Interviewer: The target is a 5-carboxymethyl-2-hydroxymuconate Delta-isomerase from Actinomycetes: MPHLIIEYTADLDLHPDFDARALLGAGLQAVRDAGVYDMPTAKGRIRPLDVFSLDHPHSGKAFVSVVLRILPGRTVEQRRDTSRAITDAVVATLPAAAAVTVSTEVVEMERESYTKVAVGVRPGTESR

The starting design is a 68-residue minibinder: SEEFSEEEEEEQKEKFRELIRIYRELKREGKENSEEMKEVKEEIWEILQKYLNNPEIYDEMIDIYPSQ

Here is the predicted structure of the unmutated complex.
Amino acid sequence: MPHLIIEYTADLDLHPDFDARALLGAGLQAVRDAGVYDMPTAKGRIRPLDVFSLDHPHSGKAFVSVVLRILPGRTVEQRRDTSRAITDAVVATLPAAAAVTVSTEVVEMERESYTKVAVGVRPGTESR
Amino acid sequence: SEEFSEEEEEEQKEKFRELIRIYRELKREGKENSEEMKEVKEEIWEILQKYLNNPEIYDEMIDIYPSQ
Repeated sequence: MPHLIIEYTADLDLHPDFDARALLGAGLQAVRDAGVYDMPTAKGRIRPLDVFSLDHPHSGKAFVSVVLRILPGRTVEQRRDTSRAITDAVVATLPAAAAVTVSTEVVEMERESYTKVAVGVRPGTESR
Repeated sequence: SEEFSEEEEEEQKEKFRELIRIYRELKREGKENSEEMKEVKEEIWEILQKYLNNPEIYDEMIDIYPSQ
């Protein structure tokens, strides 16, 4: 069950060529293209950060933080390749003129402490 | 050596405030994908780019945005 979580500094919303929906879509597509994830169960989300701090403006004032949370079962190499692919895909959606730092981490969730329940099952959509 | 006039800085902040007001009006009207919105964002980003290497001024301008 992959959870793709993206946060970005809200100043990016003011950039004419920034598109948060495209950024999230590119990240999810990179996870899909990796070929080792259960995409029908994947959940993606992206949100602006209204409050942020950059200790120093060496590379710019904006950042994008990406975390992919997965259950165990992928190798270190698969997780490394995934984080690189997501980073590259996110960078490709960013405005060329913006100074943006992109950070991506793939994190394994502990299976024994992960719980998922469906509420309000729709007719004909029930799965087992 | 001072490269920036306080008067010029205040002019840019006032322009930024007006552009943010227009940005929010266009968003409220459902015109996020309009030519007007694109032009407003271009002007906003031109201002922000001037201060990418001046974090104190940049942060002051960004604080205007979420204060609305």

Where do they meet?

Designer: Mainly along the target's short helix from Ala10 to Leu14 and the loop after it, with Phe52, Lys61 and Ala98 also involved. The binder's Ile20, Tyr23, Lys41, Ile44 and Tyr65 gather around target Leu14, while its Trp45 and Tyr58 hydrogen-bond to target His15 and Asp11, respectively. All structures and outcomes here come from prediction, not measurement, so real binding may differ. Each mutant is compared with the template, the best design so far.

Interviewer: What does K41Y do in the binder's second helix?

Designer: Predicted binding is sharply reduced. Lys41 hydrogen-bonds to the backbone of target Asp13 and lies along Leu14, His15 and Pro16. With tyrosine, the binder has no reliable placement, perhaps because a rigid ring cannot follow the path of the flexible lysine.

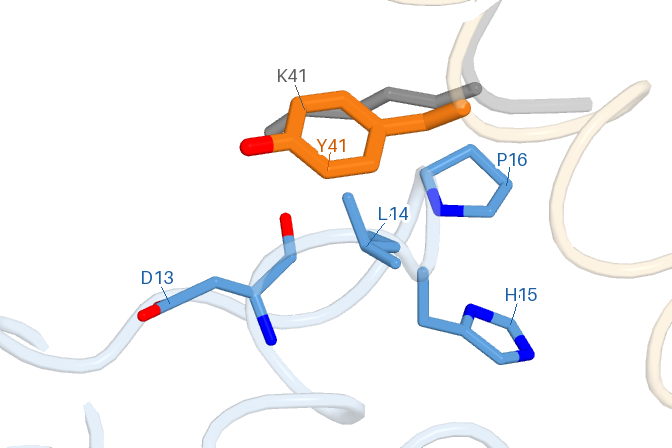
K41Y overlaid on the template's pose near Asp13 to Pro16, with the old side chain gray, the new one orange and target residues blue. The close-ups each come from a single predicted structure, whose polar contacts are dashed; the text counts only contacts that most of the models share.

Interviewer: And Y23W, in the first helix?

Designer: It is computed to be unfavorable. Tyr23 rests against target Leu14, whereas the tryptophan mutant cannot be docked with confidence. The larger ring may crowd that leucine.

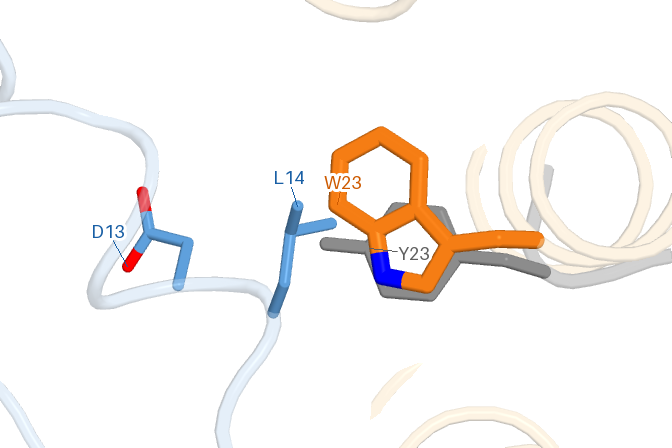
Y23W beside target Asp13 and Leu14.

Interviewer: How about K38R with E42T, both in the second helix?

Designer: Predicted binding is improved, and the mutant becomes the template. Lys38 only grazes target Pro16, but arginine packs against it, hydrogen-bonds to its backbone and forms a salt bridge with Asp17. Thr42 has less contact with Pro16 than the glutamate it replaces, though it removes a negative charge near an acidic stretch. Either substitution could be responsible.

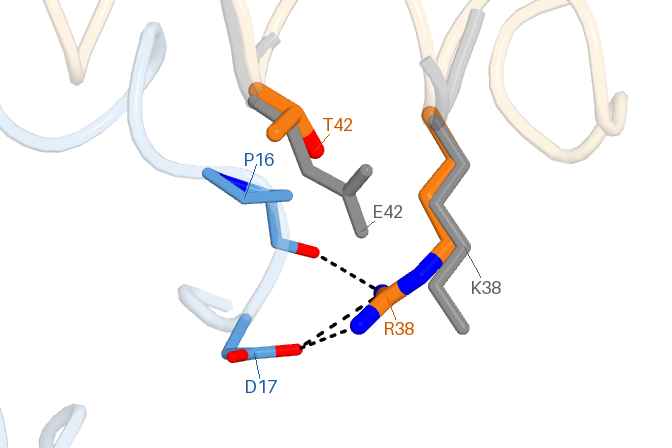
K38R and E42T with target Pro16 and Asp17.

Interviewer: What happens with P55A, in the third helix?

Designer: Predicted binding is essentially unchanged, so proline stays. Pro55 has no consistent partner. Alanine touches target His56, and binder Ser67 meets Asp50, but these contacts appear to add little.

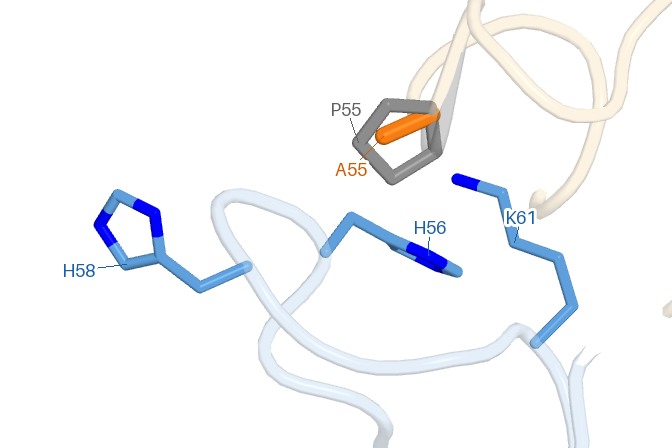
P55A near target His56, His58 and Lys61.

Interviewer: And D59I, further along that helix?

Designer: It is computed to be neutral and is not kept. Asp59 makes no lasting contact, while isoleucine reaches target Leu54. That hydrophobic pairing may be too peripheral to matter.

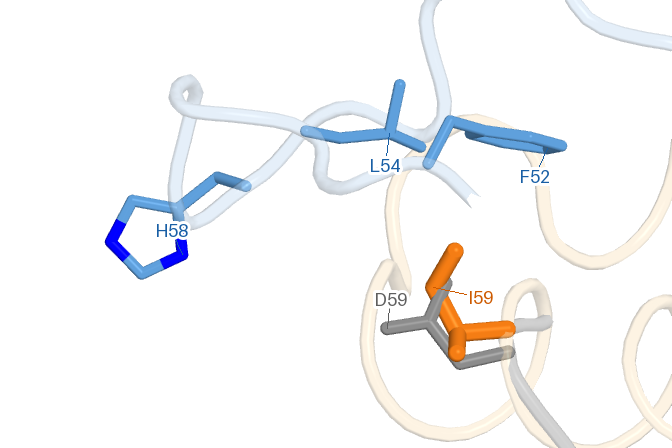
D59I with target Phe52, Leu54 and His58.

Interviewer: What about its neighbor, with Y58N?

Designer: This is predicted to destabilize the complex severely. Tyr58 hydrogen-bonds to target Asp11, and with asparagine no dependable binding mode emerges. An amide can donate a hydrogen bond too, but this one probably falls short of the aspartate.

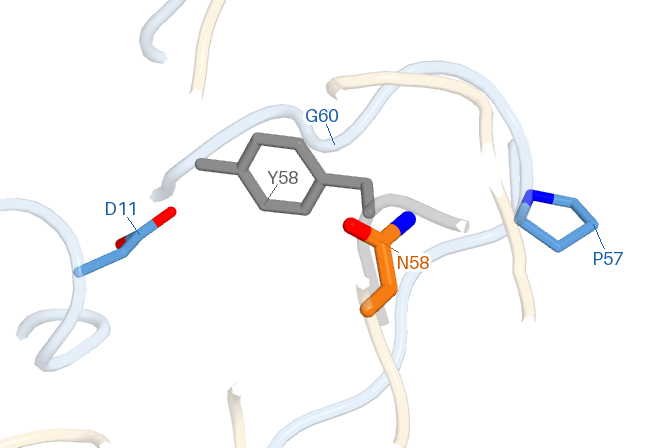
Y58N near target Asp11, Pro57 and Gly60.

Interviewer: How does I62M fare, also in the third helix?

Designer: It is predicted to boost binding and joins the template. Methionine keeps isoleucine's contacts with target Asp11 and Phe52 and adds Leu14, while binder Trp45 picks up Leu12. A longer, unbranched chain seems better able to reach into the cluster around Leu14.

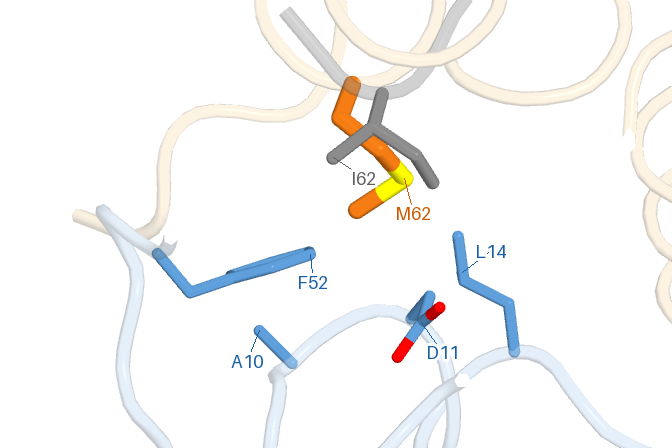
I62M among target Ala10, Asp11, Leu14 and Phe52.

Interviewer: What does S67K do in the binder's tail?

Designer: It leaves predicted binding about the same, so serine remains. Ser67 hydrogen-bonds to target Asp50. Lysine merely leans on that residue, with no salt bridge despite the opposite charges, and binder Met62 loses touch with Phe52.

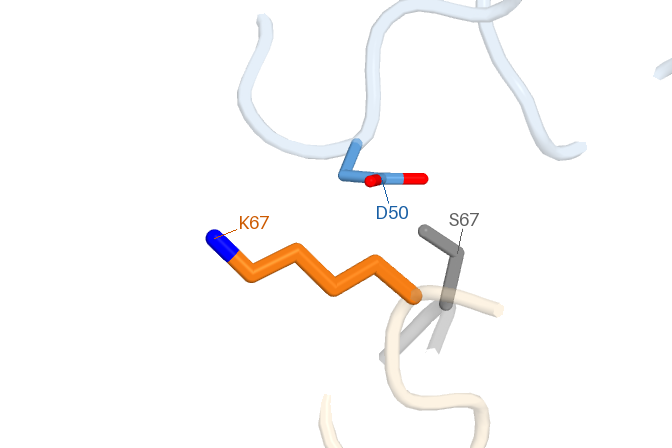
S67K beside target Asp50.

Interviewer: And I44L, in the second helix?

Designer: That is computed to be favorable, and it is carried forward. Both isomers pack against target Leu14, but binder Met62 now also meets Ala10. Moving the side chain's branch outward may let the surrounding residues settle more snugly.

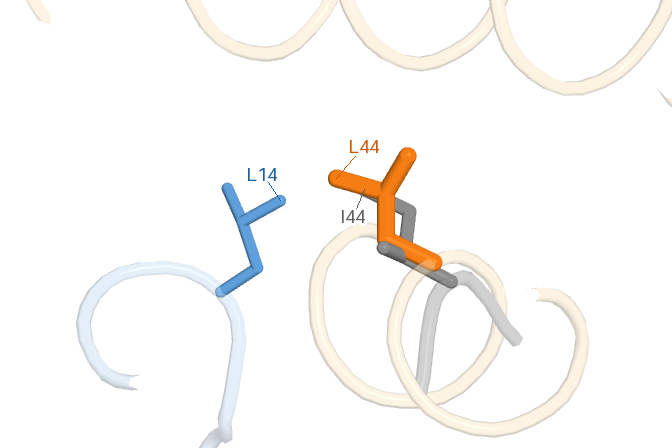
I44L against target Leu14.

Interviewer: What comes of Y58Q?

Designer: Predicted binding is reduced. Tyr58 hydrogen-bonds to target Asp11 and packs against it and Lys61. Glutamine touches only Gly60, and binder Met62 slips off Leu14. Neither amide replaces tyrosine, which suggests the site needs its reach and ring surface.

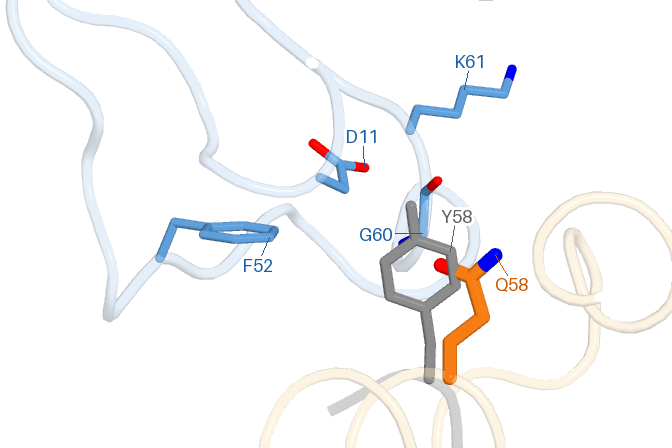
Y58Q with target Asp11, Phe52, Gly60 and Lys61.

Interviewer: And K41F?

Designer: It is predicted to diminish binding greatly. As with tyrosine, the binder has no convincing position once Lys41 no longer runs along target Asp13 to Pro16. Both rings lack lysine's flexibility and positive charge, so either property could matter.

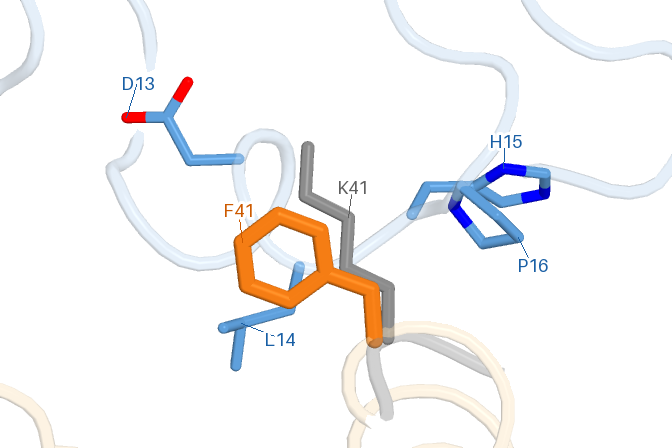
K41F near target Asp13, Leu14, His15 and Pro16.

Interviewer: How about L48F, in the second helix?

Designer: The substitution is predicted to destabilize the complex. Leu48 just brushes target Asp11 and Leu14. Phenylalanine packs against both, but the binder shifts. Its Trp45 gains Leu14 while Ile20 and Tyr23 lose it, and Tyr58 trades its hydrogen bond to Asp11 for the backbone of Asp50 and Phe52. The ring seems to win its contacts by displacing more useful ones.

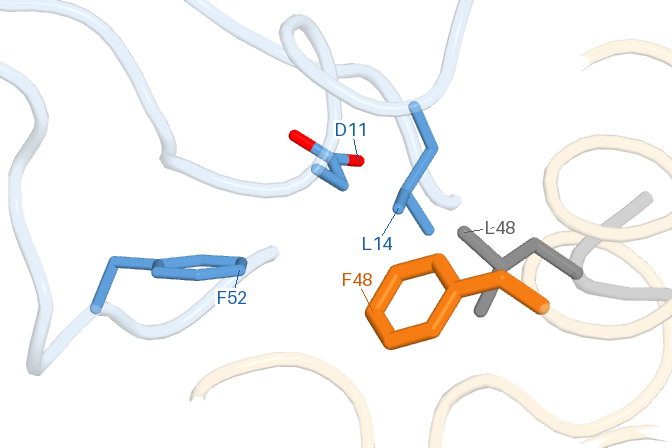
L48F with target Asp11, Leu14 and Phe52.

Interviewer: What does R38V do?

Designer: Predicted binding hardly changes, and the template keeps arginine. Valine gives up the salt bridge to target Asp17 and the hydrogen bond to Pro16, which it scarcely touches. Those interactions look dispensable, a reason not to credit Arg38 alone for the earlier gain.

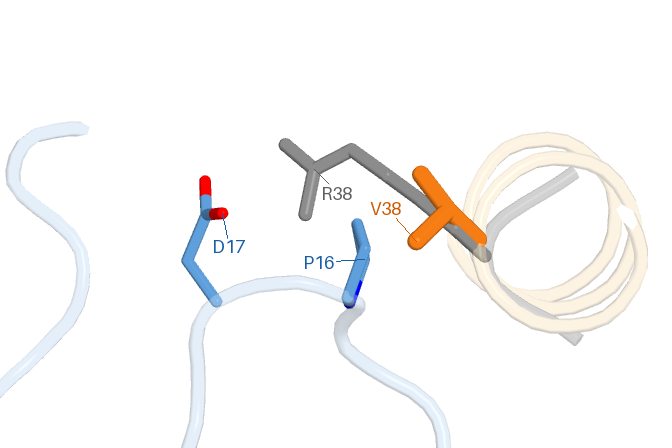
R38V near target Pro16 and Asp17.

Interviewer: What about E10N, E35A and E56K together, one in each helix?

Designer: They are predicted to stabilize the complex, and all enter the template. None of these positions contacts the target steadily, before or after, although binder Ser67 gains Pro48. The contacts don't really explain the result. Making the binder less negative might suit a site bearing several aspartates, but no substitution can be singled out.

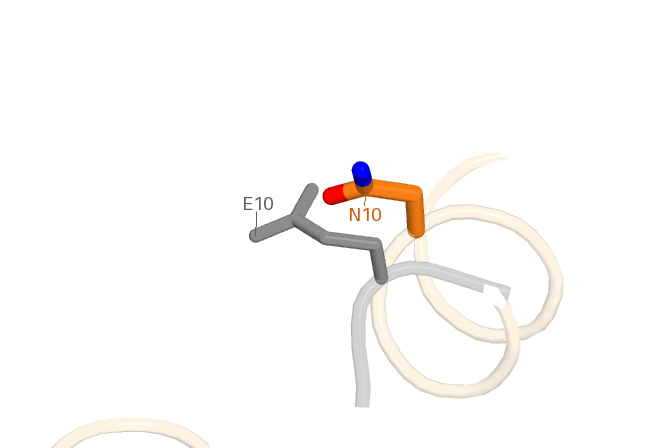
E10N, with no target residue close enough to draw.

Interviewer: And L44I with M62Y?

Designer: The pair is computed to be highly unfavorable. Ile44 still meets target Leu14, but Tyr62 touches only Phe52, abandoning methionine's contacts with Ala10, Asp11 and Leu14. Binder Tyr58 loses its packing on Asp11, and Tyr65 its hydrogen bond and packing with Asp13. The ring at 62 may fit poorly, though undoing I44L could also contribute.

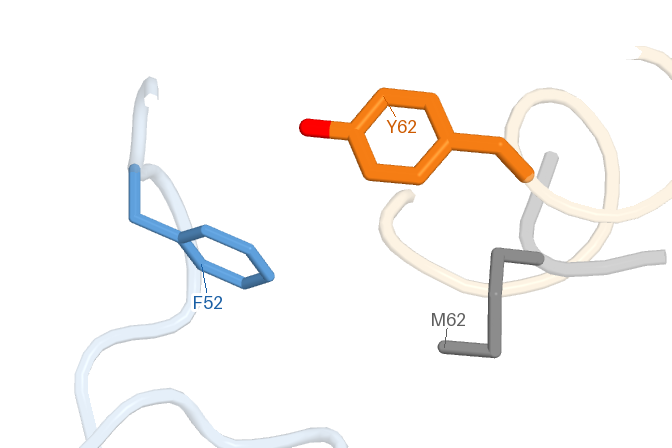
M62Y near target Phe52, with the old binder overlaid on the new pose.

Interviewer: How do T42P, L44F and Q68S fare together?

Designer: They are predicted to diminish binding drastically, leaving no trustworthy pose. In the template, Leu44 packs against target Leu14, while Thr42 and the terminal Gln68 only skim Pro16 and Asp50, respectively. Proline could disrupt the second helix and phenylalanine could crowd Leu14, but their effects cannot be separated.

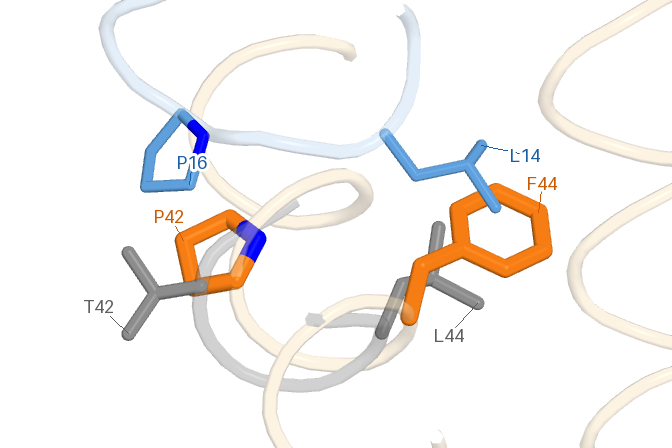
L44F and T42P with target Leu14 and Pro16.

Interviewer: And Y65E, in the tail?

Designer: Predicted binding is reduced. Tyr65 covers target Ala10, Asp13 and Leu14 and hydrogen-bonds to Asp13. Glutamate holds none of them, and binder Ser67 lets go of Pro48 and Asp50. The tyrosine probably anchors the tail, whereas a carboxylate may be repelled by Asp13.

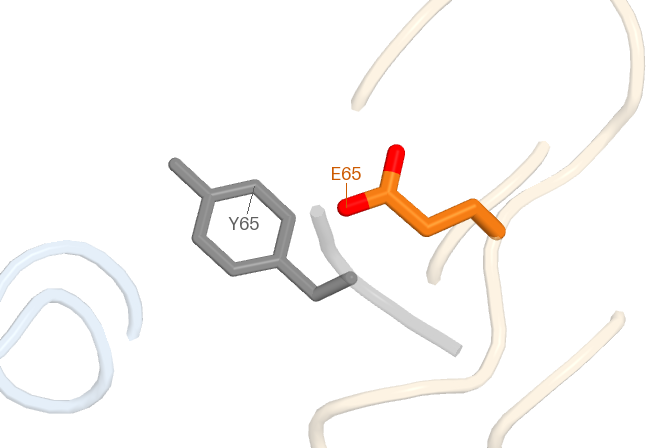
Y65E, with the old binder overlaid on the new pose and no target residue near enough to draw.

Interviewer: Which design is best overall?

Designer: The one carrying E10N, E35A, K38R, E42T, I44L, E56K and I62M: SEEFSEEEENEQKEKFRELIRIYRELKREGKENSAEMREVKTELWEILQKYLNNPKIYDEMMDIYPSQ

Its predicted binding is greatly improved over the start, and its interface is modelled with confidence.

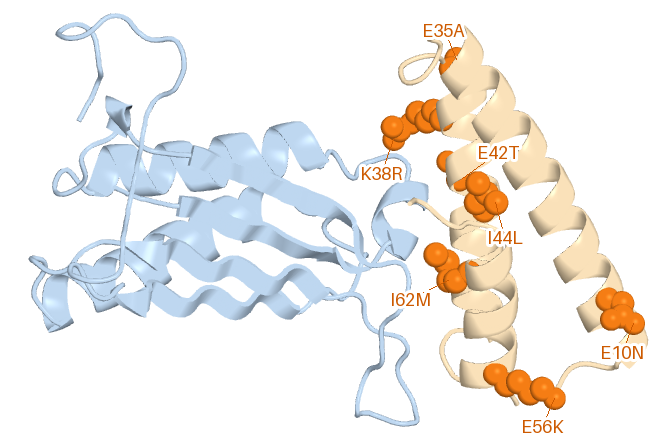
The whole final complex, with the target pale blue, the binder pale orange and side chains that differ from the start as orange spheres.

Interviewer: So what does this target want from a binder?

Designer: The predictions favor a close fit around target Leu14, supplied by the binder's Ile20, Tyr23, Lys41, Leu44, Met62 and Tyr65. Leucine is preferred to isoleucine at 44, and flexible methionine to isoleucine at 62. Position 41 favors slender, charged lysine over a ring. Tyrosines at 58 and 65 combine packing with hydrogen bonds to target Asp11 and Asp13. Trp45 covers Asp11, Leu12, His15 and Ala98, though no mutant tests it.

Positions 38, 55, 59 and 67 look more tolerant, and a less negative surface may help. The predictions argue against aromatics at 41, larger side chains at 23 and 48, amides at 58 and glutamate at 65. Rings at 44 or 62 and proline at 42 are also suspect, although they appear only alongside other substitutions.